Designing a minibinder against 7,8-dihydroneopterin aldolase

The surface covered by this binder has two parts. One is a short helix, rich in charged and polar side chains, with a phenylalanine in the loop just before it. The other is a proline-containing loop that offers small nonpolar side chains and exposed backbone. The target is 7,8-dihydroneopterin aldolase, a folate-synthesis enzyme from Actinomycetota, and the 68-residue binder meets it mainly with five strands.

Target sequence: MDEIRLRGLTVTGHHGVFEQEKREGQPFVIDATLGVDTREAARTDHLGDTVDYGALADELAEIVAGPSFDLIETLAERLAETALELAGVQWVEIVVHKPQAPIARQFADVAVKIRRERS

Starting binder: RPLERVERNGYVYYFFRLGETYIHFAYNRKDRILYVLNRVTGEQEVFEGVTEAEADAIVRAIAEAAAQ

Here is the predicted structure of the unmutated complex.
């Protein structure tokens, strides 16, 4: 199965249990991998026959910038649900990165990765 | 040791962890705000308009009281 990959979508969000996070926000980085069949779009060369990843990027950004969730697992689930609503998407893999998580250690990144399939 | 301190991303973070006590502190130097989260109870406090020295004193006082 072919894949469409949206990598590094960076949006300020306010997700977290800590009041610091809810008030001040931090950058979240989203990777979305979509399981799709690209052959029909390639055959017809019509925009209407492909997955609209531009619209998806806008919708995912809106969710990340939207109401706060306490857990990035919850954010990831909501992003996956949105991606699966696109016609032609058979499965999605979402990674939510939280590189500036308020942890009193030096580290590069904290992320949650989920995979969800169309039922 | 029970009180750990790290600076990153424009914040001064402290962790106090002793027995059943687990308290997280974040001081924002730019905005002069100290955030306090008790990780066990979920209780949170916010101290606005505090200097780094004042925030450090509050952190140490809270940690000392919790150690008793």
């Amino acid at each position: 199965m072919d894949e469409i990959r949206l990598r590094g979508l960076t949006v300020t969000g306010h997700h977290g249990v800590f009041e610091q996070e809810k008030r001040e926000g931090q950058p979240f980085v989203i990777d979305a991998t979509l399981g799709v069949d690209t052959r029909e779009a390639a055959r017809t060369d019509h925009l209407g026959d492909t997955v609209d990843y531009g619209a998806l990027a806008d919708e995912l950004a809106e969710i990340v910038a939207g109401p706060s969730f306490d857990l990035i697992e919850t954010l990831a689930e909501r992003l996956a649900e949105t991606a699966l609503e696109l016609a032609g998407v058979q499965w999605v893999e979402i990674v939510v990165h939280k590189p500036q998580a308020p942890i009193a250690r030096q580290f590069a990144d904290v992320a949650v990765k989920i995979r969800r399939e169309r039922s | 040791r029970p009180l750990e301190r790290v600076e990153r991303n424009g914040y001064v973070y402290y962790f106090f962890r002793l027995g059943e006590t687990y308290i997280h502190f974040a001081y924002n130097r730019k905005d002069r705000i100290l955030y306090v989260l008790n990780r066990v109870t979920g209780e949170q406090e916010v101290f606005e308009g505090v200097t780094e020295a004042e925030a450090d004193a509050i952190v140490r006082a809270i940690a000392e009281a919790a150690a008793q």

Every structure and outcome here is computed, and none comes from a laboratory measurement. Each candidate makes one edit to the parent sequence, the best design up to that point. Edits always refer to binder residues.

Binder Y11, on the second strand, lies against target Q20 and E24 and hydrogen-bonds to E24. What does Y11R do?

Prediction: Computed binding goes down. Arginine could in principle pair with the glutamate, but this candidate has no reliable pose, so the contacts cannot explain the result.

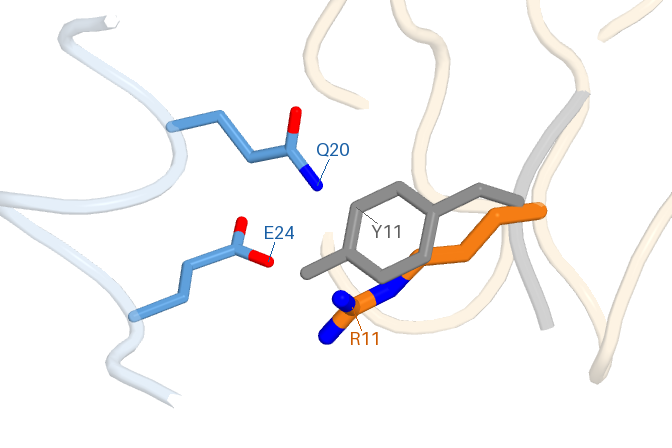
Y11R beside target Q20 and E24, with the old side chain gray, the new one orange and target residues blue. The close-ups each come from a single predicted structure, whose polar contacts are dashed; only those that persist from model to model count as bonds in the text.

On the fifth strand, binder Q44 hydrogen-bonds to the backbone of target V17 and E19 and touches F18 and E19. How does Q44M fare?

Prediction: It scores far below the parent sequence, and its placement is uncertain. Methionine is similar in size but has no amide, which suggests that the backbone hydrogen bonds matter.

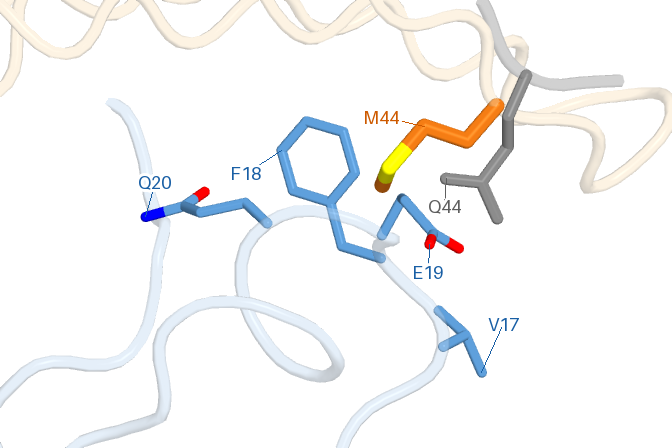
Q44M with target V17, F18, E19 and Q20.

Binder N9 sits in a loop, against target Q100. What follows from N9D?

Prediction: Computed binding holds about level. Aspartate still meets Q100, and binder V6 picks up a contact with target Q106. Keeping asparagine's shape may be enough here, despite the added charge. The parent sequence keeps N9.

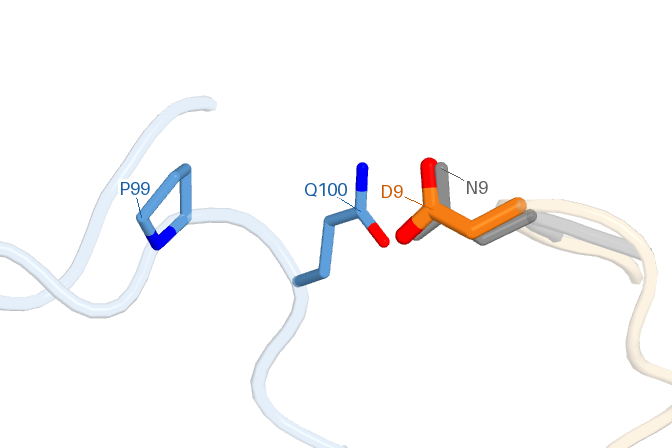
N9D near target P99 and Q100.

Binder H24, on the third strand, rests against target F18 and hydrogen-bonds to the backbone of P102. What about H24Q?

Prediction: The edit is predicted to strengthen binding, and it is carried forward. Glutamine keeps both interactions, while binder R8 loses its hydrogen bond to the target A101 backbone and its contact with F107. A flexible amide may reach P102 more comfortably than a rigid ring, though the contacts alone do not explain the gain.

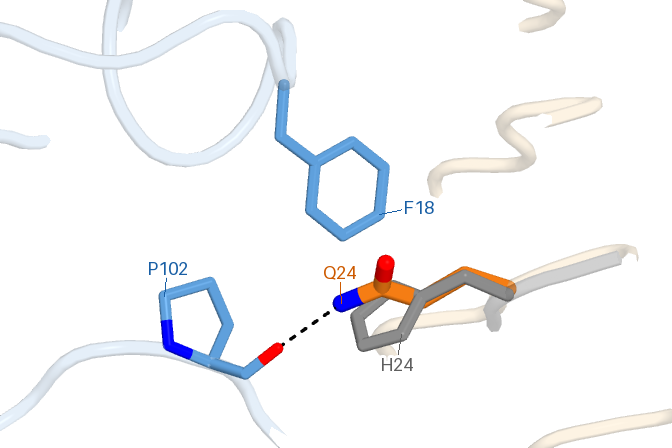
H24Q with target F18 and P102.

Back at binder N9, the neighbor of target Q100, what happens with N9S?

Prediction: Predicted affinity is much lower, and no dependable pose emerges. Since aspartate was tolerated, serine may be too short to meet Q100, or may support the binder's loop less well.

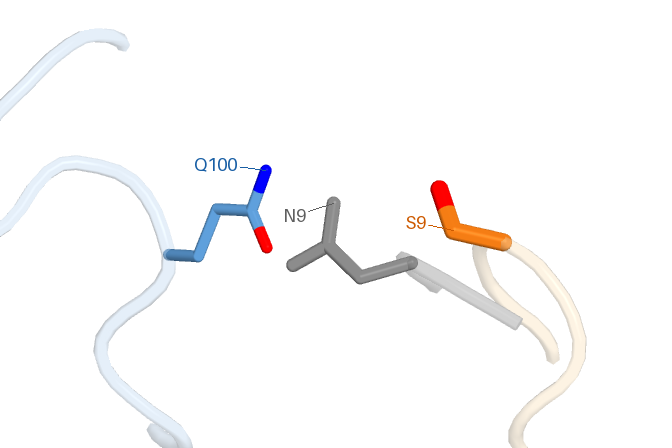
N9S beside target Q100.

Binder Q44 holds the target backbone at V17 and E19. Where does Q44Y leave the design?

Prediction: It is strongly disfavored by the calculation, which cannot place the binder with confidence. A bulky ring with a distant hydroxyl probably cannot reproduce the amide's hydrogen bonds.

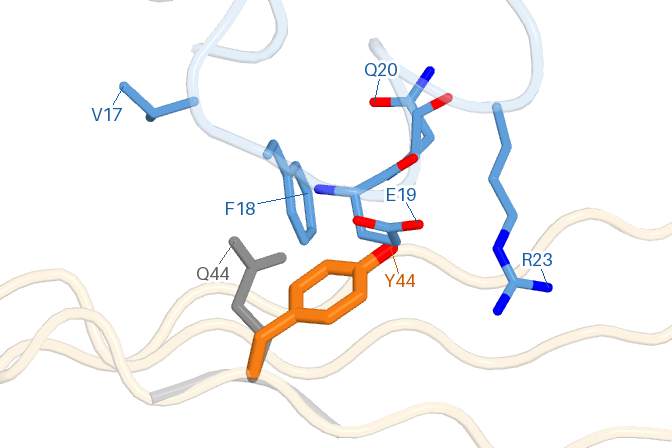
Q44Y among target V17, F18, E19, Q20 and R23.

Binder Y35, on the fourth strand, spreads across target F18, E19, Q20, R23 and E24, with a hydrogen bond to E24. What is the effect of Y35L?

Prediction: It scores about even with the parent sequence and is not kept. The pose changes, however, and leucine lies against target A104, R105 and Q106. Tyrosine may help set the binder's orientation, and the tie does not show that leucine can do the same job.

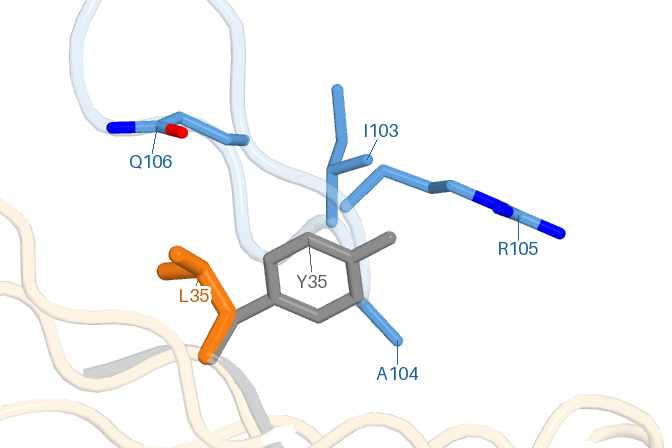
Y35L with target I103, A104, R105 and Q106.

Binder D31, in a loop, lies close to the like charge of target E24. How does D31E turn out?

Prediction: Computed binding drops sharply, with no trustworthy pose. The longer side chain might bring the negative charges closer together, or it might disturb the loop.

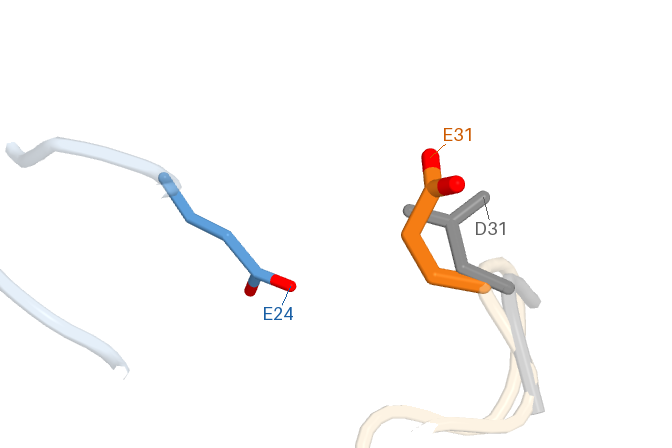
D31E near target E24.

On the first strand, binder R8 now hydrogen-bonds to the backbone of target I103 and R105. What comes of R8Y?

Prediction: The candidate scores far below the parent sequence, and its pose is unresolved. Arginine's long, flexible side chain can donate hydrogen bonds to backbone carbonyls in a way tyrosine probably cannot match.

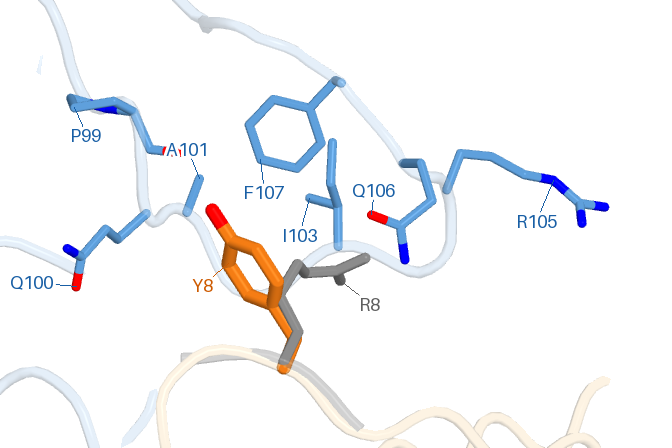
R8Y beside the target loop, including Q100, I103, R105 and F107.

Binder L37, on the fourth strand, touches the ring of target F18. What does the calculation make of L37F?

Prediction: It is predicted to weaken binding greatly, leaving the placement in doubt. Aromatic rings often pair well, but there may be no room for another beside F18.

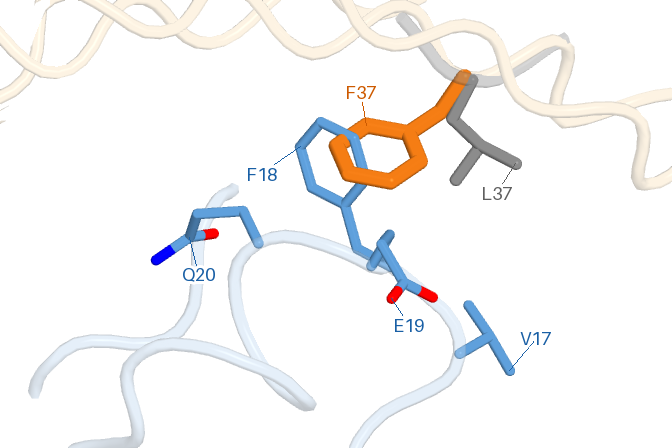
L37F with target V17, F18, E19 and Q20.

Binder Y13, on the second strand, leans on target P102. How does Y13M compare?

Prediction: Predicted affinity is essentially unchanged, so Y13 stays. Methionine also contacts P102, and binder V46 gains a contact with target E19. Nonpolar surface, with or without a ring, seems sufficient against this proline.

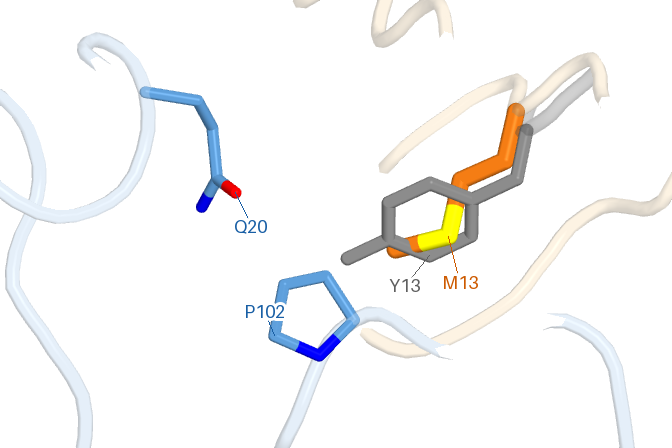
Y13M with target Q20 and P102.

Consider binder Q44 again, bonded to the target backbone on either side of F18. What does Q44R bring?

Prediction: Computed binding falls steeply, and no pose can be trusted. Arginine can donate hydrogen bonds, but it is longer and lacks glutamine's accepting oxygen, so it probably fits this backbone poorly.

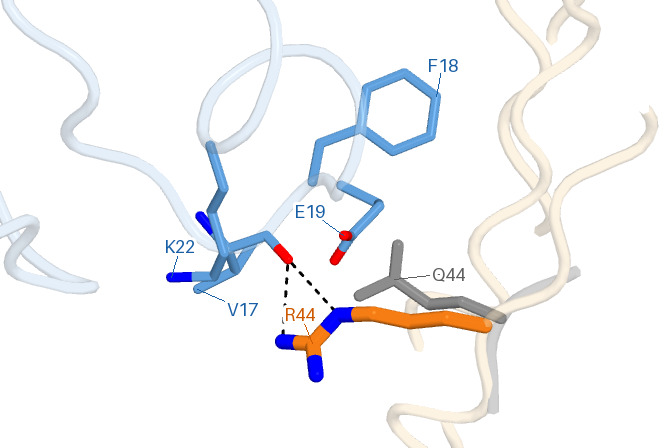
Q44R near target V17, F18, E19 and K22.

At binder L37, whose partner is target F18, what is the result of L37M?

Prediction: Predicted affinity is far lower, without a settled pose. Both replacements tried are hydrophobic, so the preference seems to be for leucine's compact, branched shape.

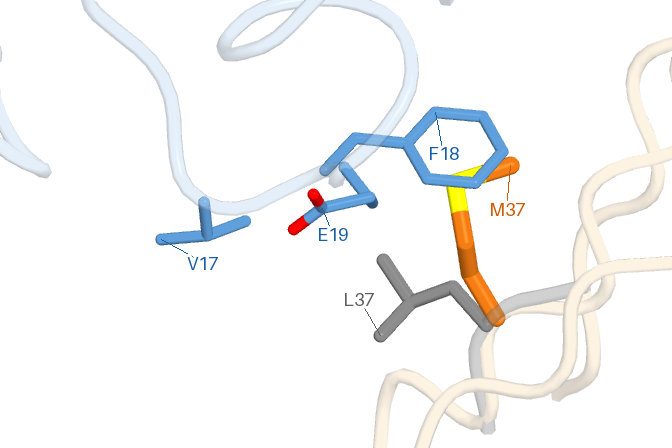
L37M with target V17, F18 and E19.

Binder Q44 reaches the backbone of target V17 and E19 with its amide. What happens when Q44N shortens the side chain by one carbon?

Prediction: The edit is heavily disfavored by the calculation, and the binder's position is again uncertain. Together, the edits at this position suggest that both the amide and its reach matter.

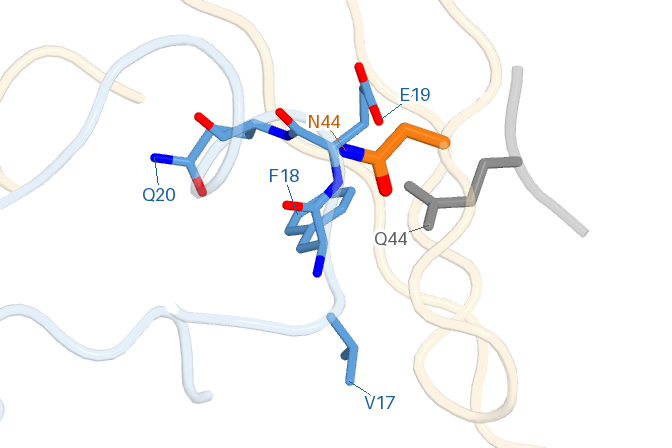
Q44N beside target V17, F18, E19 and Q20.

Return to binder R8 and its hydrogen bonds to the backbone of target I103 and R105. How does R8V do?

Prediction: It scores below the parent sequence. Valine makes no consistent contact with the target, presumably because it is short and its side chain cannot form hydrogen bonds. It costs less than tyrosine, perhaps because a gap is easier to accommodate than a misplaced ring.

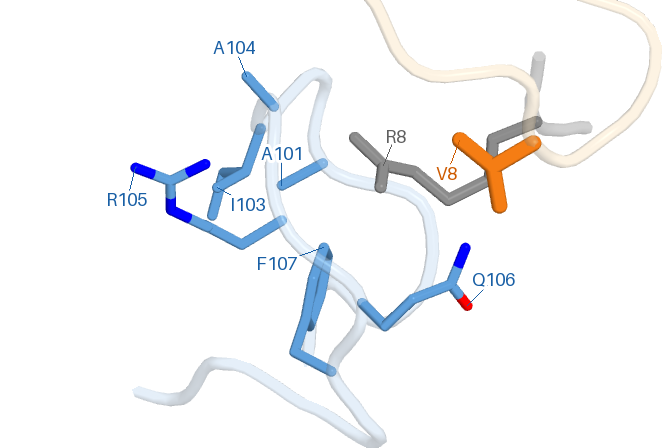
R8V with the target loop, including I103, A104 and R105.

Binder E4, on the first strand, forms a salt bridge with target R105. What follows from E4I?

Prediction: Computed binding goes up, and E4I joins H24Q in the parent sequence. Isoleucine has no lasting contact with the target, so the interface does not explain the gain. Exposed salt bridges often contribute little, and a beta-branched residue may steady the strand.

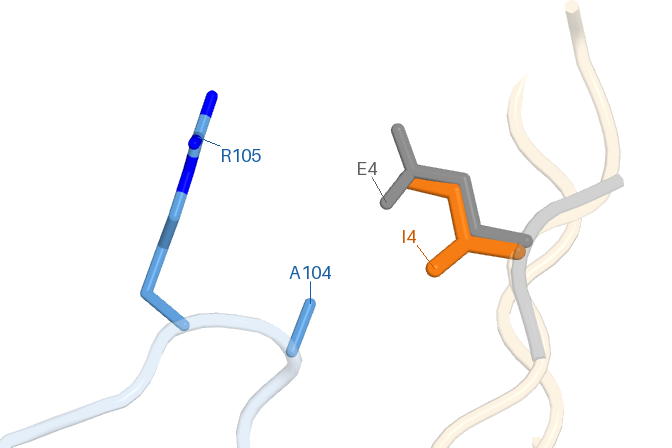
E4I near target A104 and R105.

In this parent sequence, binder Y11 touches and hydrogen-bonds to both target Q20 and E24. What does Y11R do here?

Prediction: Predicted affinity is higher, and the edit is kept. Arginine lies along Q20 and forms a salt bridge with E24, while binder N28 adds a close contact with E24. The charge pairing plausibly helps. Yet the same edit was disfavored in the starting binder, so its value appears to depend on H24Q, E4I or both, and these candidates cannot tell us which.

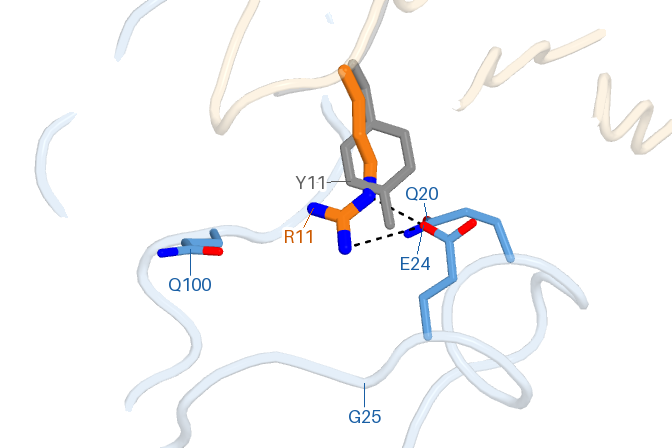
Y11R with target Q20, E24, G25 and Q100.

Binder F15, on the second strand, covers target P102, I103 and A104. How does F15L fare?

Prediction: Computed binding hardly moves, and F15 is retained. Leucine only grazes A104, and binder R8 loses a hydrogen bond to that residue's backbone. Meanwhile, binder V6 meets target A104 and R105, and binder E7 makes a backbone hydrogen bond to target Q106. These gains may offset the losses.

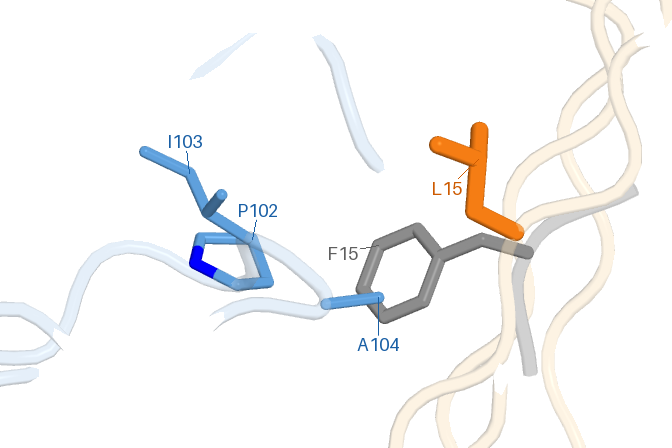
F15L with target P102, I103 and A104.

Binder R11 rests on target Q20 and pairs with E24. What is the outcome of R11K?

Prediction: It is predicted to weaken binding substantially. Lysine keeps the salt bridge with E24 but loses the contact with Q20. Positive charge alone seems insufficient, and arginine's broad, flat end may supply the fit that lysine lacks.

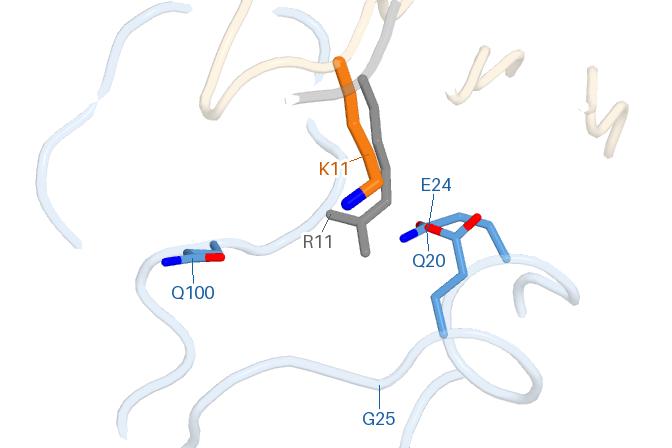
R11K with target Q20, E24, G25 and Q100.

The best design overall carries E4I, Y11R and H24Q. It scores far above the starting binder, and its interface is predicted with confidence.

Final binder: RPLIRVERNGRVYYFFRLGETYIQFAYNRKDRILYVLNRVTGEQEVFEGVTEAEADAIVRAIAEAAAQ

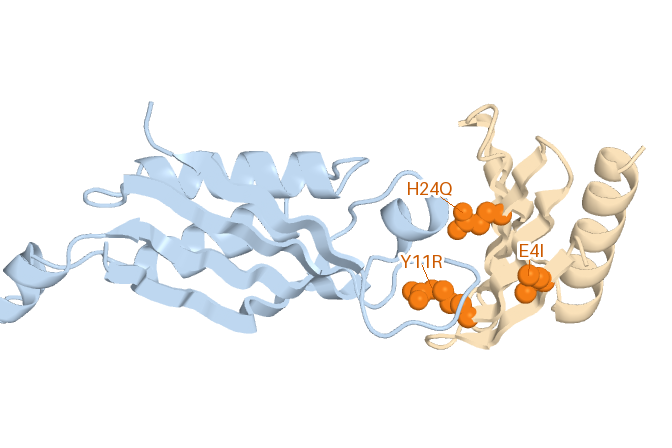
The final complex, with the target pale blue, the binder pale orange and the side chains that differ from the start as orange spheres.

What, then, does this target want from a binder? Around target F18, the predictions favor a close fit: leucine at binder position 37, glutamine at 44 to bond with the backbone of target V17 and E19, and glutamine at 24 to reach the backbone of target P102. They disfavor phenylalanine or methionine at 37 and every replacement tried at 44.

Along the target helix, the predictions favor arginine at binder position 11, against target Q20 and E24, provided the other retained edits are present. Binder Y35 spans this helix and appears to help fix the pose. Lysine at 11 and glutamate at 31 are choices to avoid.

At the target loop, the calculation prefers arginine at binder position 8 for its backbone hydrogen bonds, and asparagine or aspartate over serine at 9. Positions 13 and 15 accept the nonpolar alternatives tried, and isoleucine at 4 is favored even though it gives up a salt bridge. Overall, the predictions reward side chains with the right shape and reach, and matching charge or hydrophobicity alone is often not enough.